# Varying an antibody Fv against galt-1

An arginine stands on a strand of the target, the Caenorhabditis elegans beta-1,4-galactosyltransferase galt-1, where a tryptophan, a glutamate and a tyrosine of the starting antibody converge on it. The rest of the site mixes charged and hydrophobic residues.

Target sequence: KMSICVPALFGNGYDAKRIVEFIELNTLQGIEKIYIYTNQKELDGSMKKTLKYYSDNHKITLIDYTLPFREDGVWYHGQLATVTDCLLRNTGITKYTFFNDFDEFFVPVIKSRTLFETISGLFEDPTIGSQRTALKYINAKIKSAPYSLKNIVSEKRIETRFTKCVVRPEMVFEQGIHHTSRVIQDNYKTVSHGGSLLRVYHYKDK

Starting Fv: VH: QVQLVESGGGVVQPGRSLRLSCAASGFTFSSYFMNWVRQAPGKGLEWVAVIWTEGDEEYYADSVEGRFTISRDNSKNTLYLQMNGLRAEDTAVYYCARELLEQDLEFDYWGQGTLVTVSS VL: EIVLTQSPDFQSVTPKEKVTITCRASQQISSYLHWYQQKPDQSPKLLIKMASESFSGVPSRFSGSGSGTDFTLTINSLEAEDAAAYYCHQQYNWPYTFGPGTKVDIK

HC and LC mark the binder's heavy and light chains, each numbered sequentially. All structures and outcomes here are computed, and none has been confirmed by experiment. Each step is compared with the parent sequence, the best design up to that point.

## Step 1: LC Q28->R

LC Q28, in CDR-L1, rests against target D125. The predicted outcome is a gain of affinity, and the substitution is carried forward. Arginine keeps that contact and adds a salt bridge to target E124, while the LC S30 and S67 side chains lose their hydrogen bonds to that glutamate. A long, positive side chain probably suits this acidic patch.

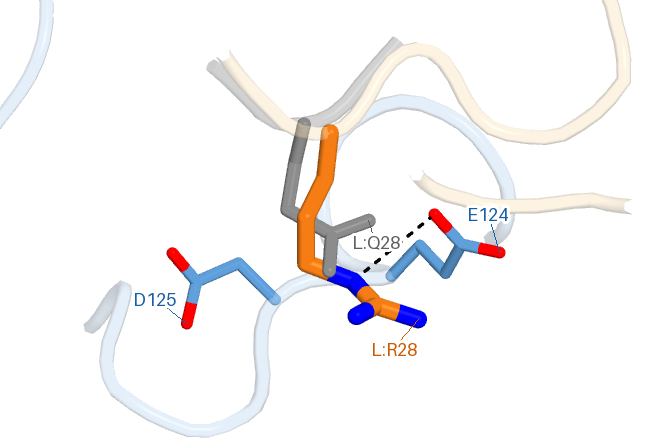
LC Q28->R beside target E124 and D125, with the old side chain gray, the new one orange and target residues blue. In every panel, a dashed line is a polar contact in that particular model; only those that persist from model to model count as bonds in the text.

## Step 2: LC M50->D

LC M50, in CDR-L2, only grazes target R113. With aspartate in place, the Fv is expected to bind about as well, so the parent sequence stays. A salt bridge to target R113 forms, but the cost of stripping water from the charges, or contact shifts elsewhere, may offset it.

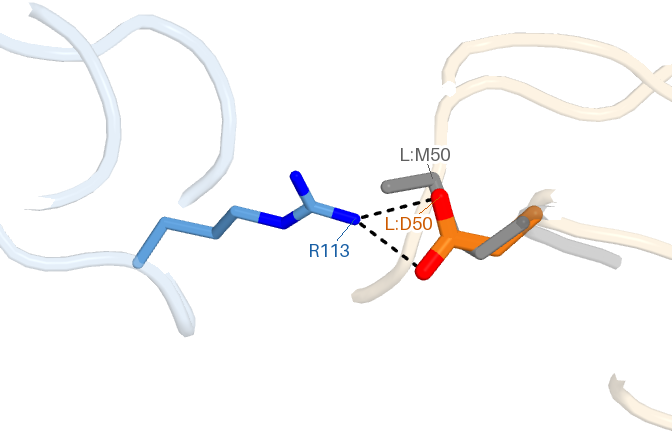
LC M50->D with target R113.

## Step 3: HC L105->V

HC L105, in CDR-H3, lies against target V109 and I110. Predicted affinity is severely compromised, and leucine stays. The variant cannot be placed reliably on the target, so its contacts are unknown. The shorter valine may fail to reach this hydrophobic stretch.

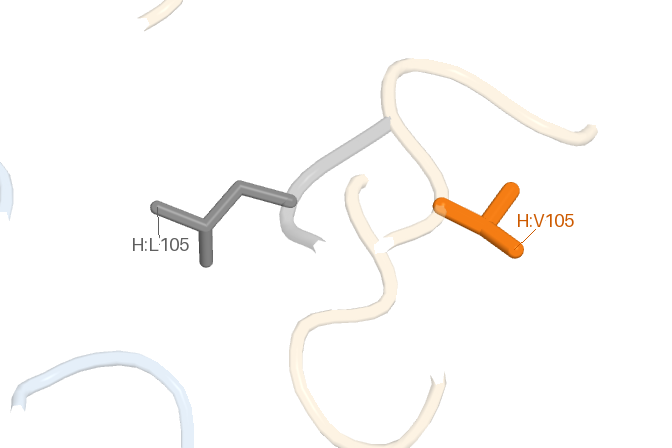
HC L105->V, with the old binder overlaid on the new pose.

## Step 4: HC E57->M

HC E57, in CDR-H2, forms salt bridges with target K136 and R199, the arginine introduced above. The variant is a far weaker predicted hit than the parent sequence and is dropped. No trustworthy binding geometry emerges. Methionine probably gives up the charge pairing without supplying enough in return.

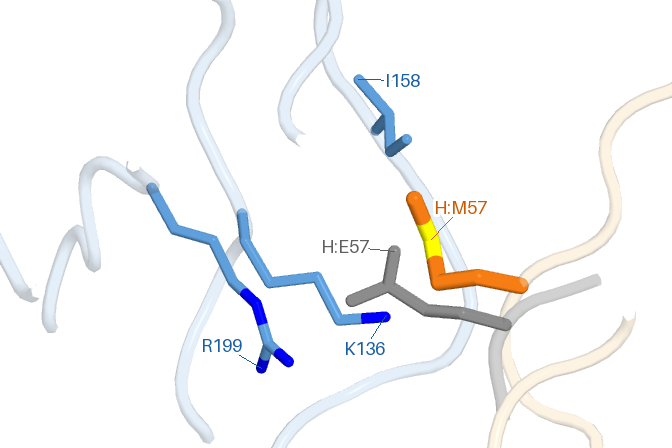
HC E57->M with target K136, I158 and R199.

## Step 5: LC M50->Q

Glutamine replaces the LC methionine that skims target R113. The predicted outcome is essentially no change in affinity, and the parent sequence stands. The new side chain only brushes target I110 and R113, so one marginal contact seems to replace another.

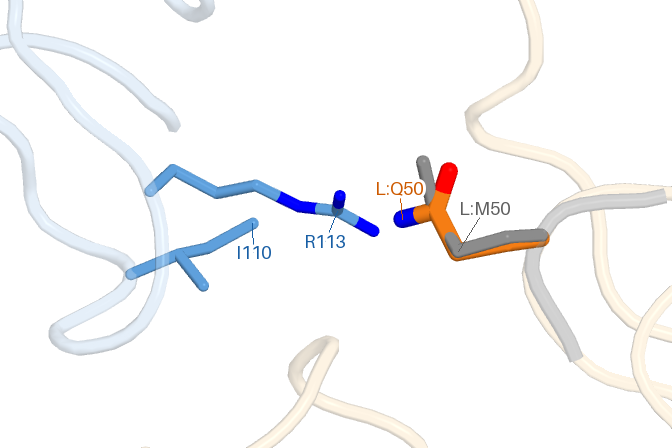
LC M50->Q with target I110 and R113.

## Step 6: LC Y92->Q

LC Y92, in CDR-L3, presses on target L122 and L197. It also hydrogen-bonds to the backbone of target L122 and, through its own backbone, to target S196. With glutamine in place, the Fv is expected to bind far worse, and tyrosine is retained. The modelled complex is too uncertain to read, but glutamine likely cannot replace a broad ring against the leucines.

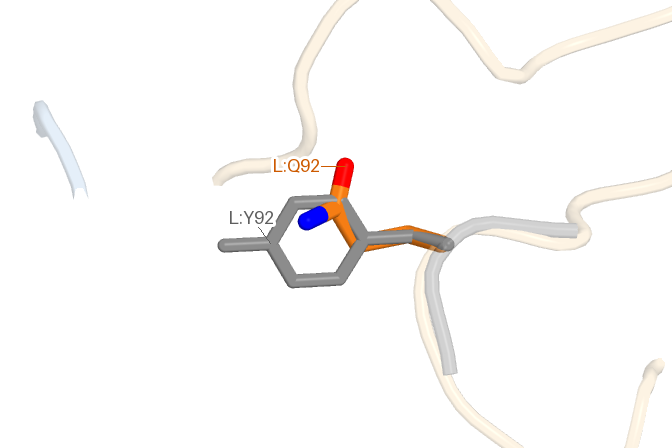
LC Y92->Q, with the old binder superimposed on the new pose.

## Step 7: LC M50->R

LC M50, at the fringe of target R113, now becomes arginine. Predicted affinity is slightly improved, and the substitution joins the parent sequence. The new positive charge sits close to target R113, where repulsion would be expected. The contacts do not explain this small gain.

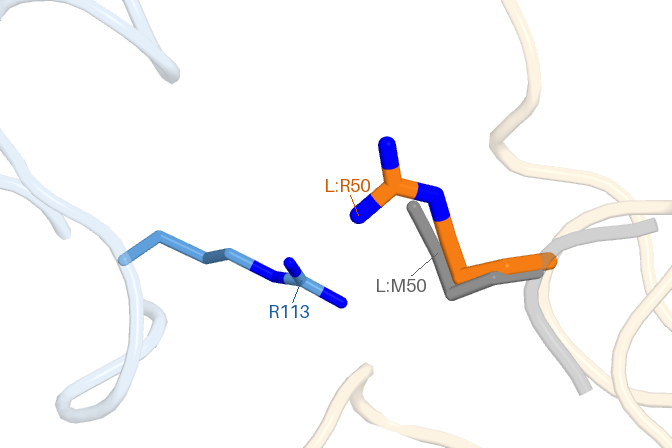
LC M50->R with target R113.

## Step 8: LC Q91->M + LC Y96->T

Both CDR-L3 residues lightly touch target S196, and LC Q91 also brushes target L197. The variant is a far weaker predicted hit than the parent sequence and is set aside. Its placement is unreliable. These residues may support the loop's shape or the pairing of HC with LC, but neither substitution can be blamed individually.

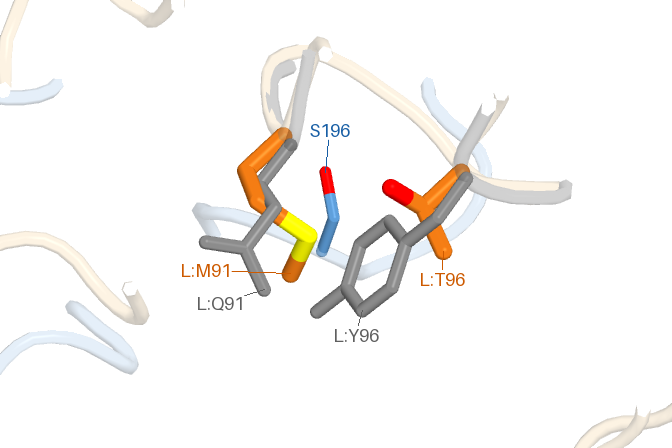
LC Q91->M + LC Y96->T with target S196.

## Step 9: HC E102->M

HC E102, in CDR-H3, lies along target K111 and makes a backbone hydrogen bond to target S112. The predicted outcome is a large loss of affinity, so glutamate stays. Without a dependable pose the cause is uncertain, though a negative charge beside the lysine may help seat the loop.

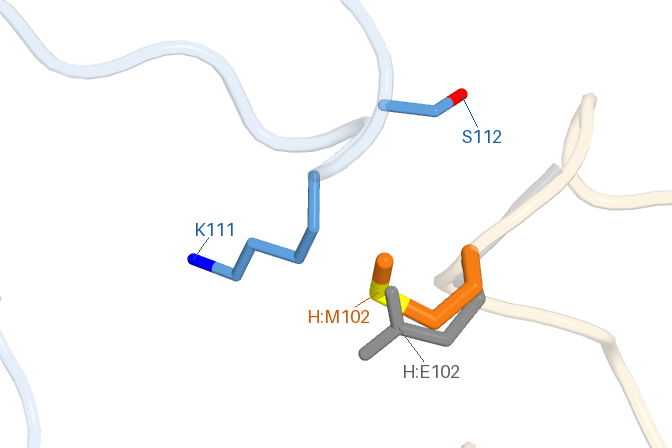
HC E102->M with target K111 and S112.

## Step 10: HC E57->V

Valine replaces the HC glutamate that pairs with target K136 and R199. With it in place, the Fv is expected to bind far worse, and the parent sequence is kept. The prediction settles on no clear arrangement. Valine presumably offers neither the charge to pair with these long side chains nor the surface to cover them.

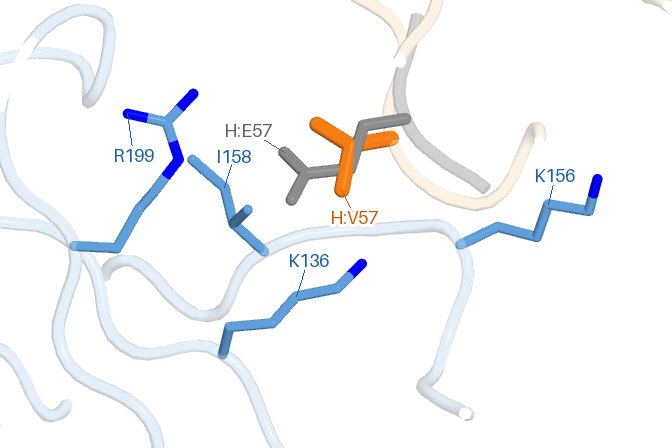
HC E57->V with target K136, K156, I158 and R199.

## Step 11: HC L101->Y + LC Q91->F

HC L101, in CDR-H3, leans on target K111, and their backbones share a hydrogen bond. LC Q91 hardly reaches target S196 and L197. Predicted affinity is greatly improved, and both substitutions are carried forward.

HC Y101 preserves the contacts with target K111, while LC F91 settles against target L197. Elsewhere, HC E102 gains a salt bridge to target K111 and LC R50 packs against target R113, although some packing is lost, including that of LC Y92 on target L197. The rings may fill the interface more fully, but their contributions cannot be separated.

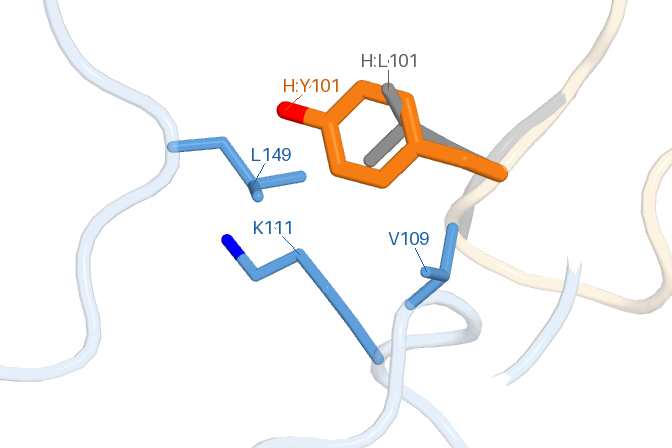
HC L101->Y with target V109, K111 and L149.

## Step 12: HC E57->W

HC E57 still forms salt bridges with target K136 and R199. The tryptophan variant is predicted to be a hit comparable to the parent sequence, which stays. Its ring spreads across target K136, I158 and R199. Broad packing, perhaps with cation–π attraction, may repay the lost charge as methionine and valine do not, although those were tried in earlier parent sequences.

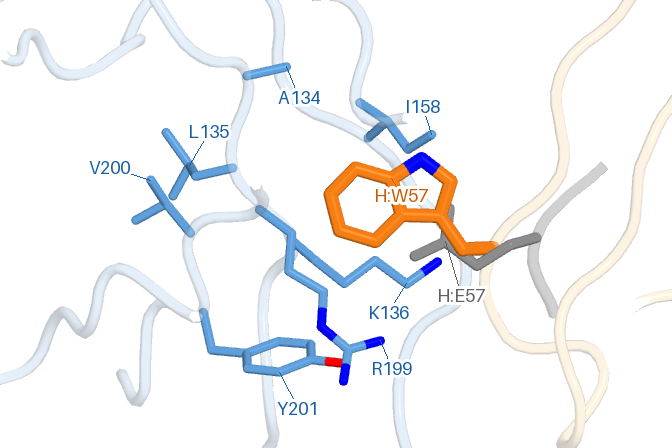
HC E57->W with target residues including K136, I158 and R199.

## Step 13: HC Y101->L + HC L105->T

HC Y101 contacts target K111, and HC L105 contacts target I110. The predicted outcome is a large loss of affinity, and neither substitution is kept. No credible pose is available. Short, polar threonine may suit the hydrophobic contact poorly, in line with step 3, but removing the tyrosine ring could also contribute.

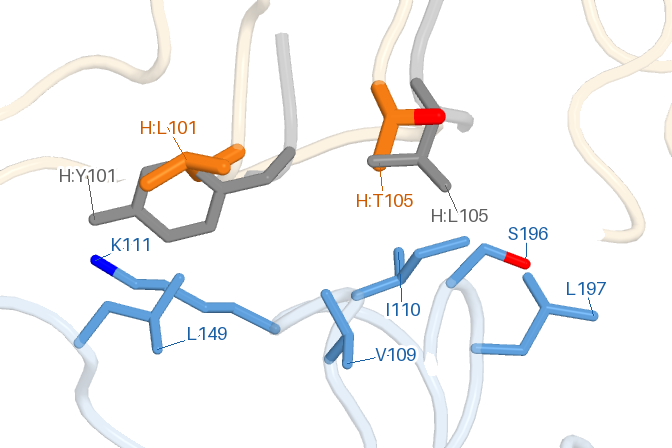
HC Y101->L + HC L105->T with target residues including V109, I110 and K111.

## Step 14: HC Y101->L + LC S30->Y

HC Y101 rests on target K111, while LC S30, in CDR-L1, sits against the target's helical G121 and E124. With both substitutions, the Fv is expected to bind far worse, so the parent sequence stands. The new contacts cannot be trusted. A tyrosine may crowd the helix, the ring at HC 101 may be missed, or both.

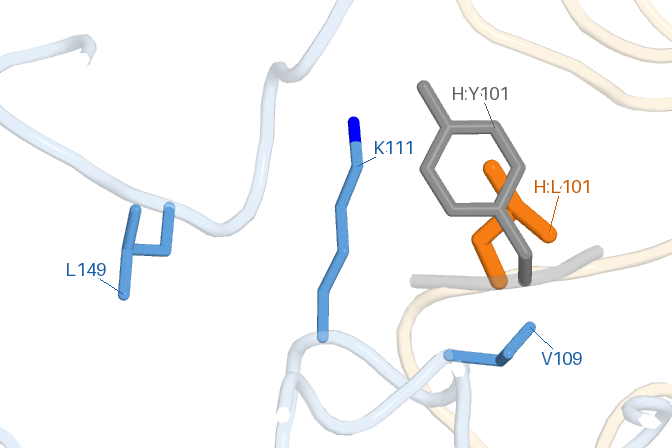
HC Y101->L with target V109, K111 and L149.

## Step 15: HC Y101->W + LC R50->D

HC Y101 meets target K111, and LC R50 lies against target R113. Predicted affinity is essentially unaltered, and the pair is not adopted. Tryptophan keeps the packing and backbone bond with target K111, and aspartate forms a salt bridge with target R113. Both may be tolerated, though opposing effects could also cancel.

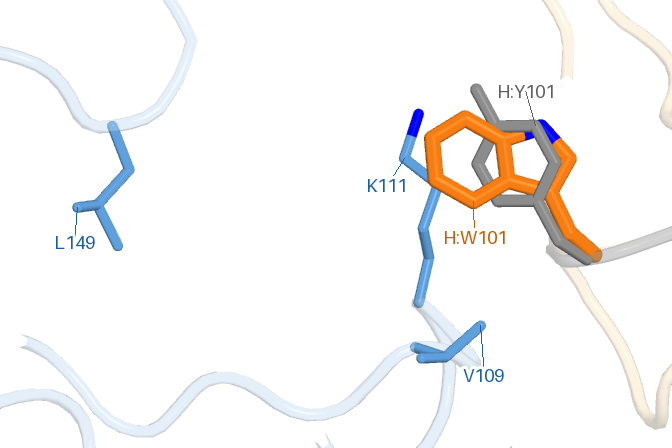
HC Y101->W with target V109, K111 and L149.

## The resulting design

The best design overall comes from step 11 and carries LC Q28->R + LC M50->R + LC Q91->F + HC L101->Y. Its predicted binding is far better than that of the starting Fv, and its interface is modelled with confidence.

Final Fv: VH: QVQLVESGGGVVQPGRSLRLSCAASGFTFSSYFMNWVRQAPGKGLEWVAVIWTEGDEEYYADSVEGRFTISRDNSKNTLYLQMNGLRAEDTAVYYCARELYEQDLEFDYWGQGTLVTVSS VL: EIVLTQSPDFQSVTPKEKVTITCRASQRISSYLHWYQQKPDQSPKLLIKRASESFSGVPSRFSGSGSGTDFTLTINSLEAEDAAAYYCHQFYNWPYTFGPGTKVDIK

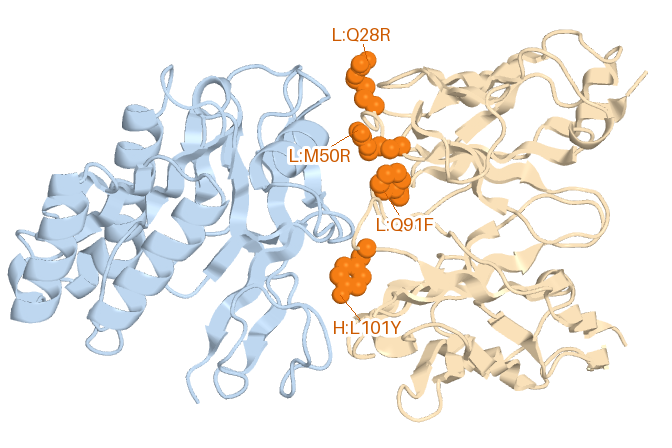
The whole final complex, with the target pale blue, the binder pale orange and side chains that differ from the start as orange spheres.

## What galt-1 wants from a binder

The predictions favor complementary charge at particular spots: arginine at LC 28 for target E124, glutamate at HC 102 for target K111, and glutamate at HC 57 for target K136 and R199. Tryptophan is a comparable alternative at HC 57 in the final design. Charge matching is a poor guide at LC 50, where arginine has a slight edge despite facing target R113.

For packing, they favor leucine at HC 105 against target I110 and tyrosine at LC 92 against target L122. Aromatic rings at HC 101 and LC 91, facing target K111 and L197, are favored as a pair.

They argue against methionine or valine at HC 57, methionine at HC 102, valine at HC 105 and glutamine at LC 92. Also disfavored, though tested only in combination, are LC Q91->M + LC Y96->T and a return to HC L101 alongside either HC T105 or LC Y30.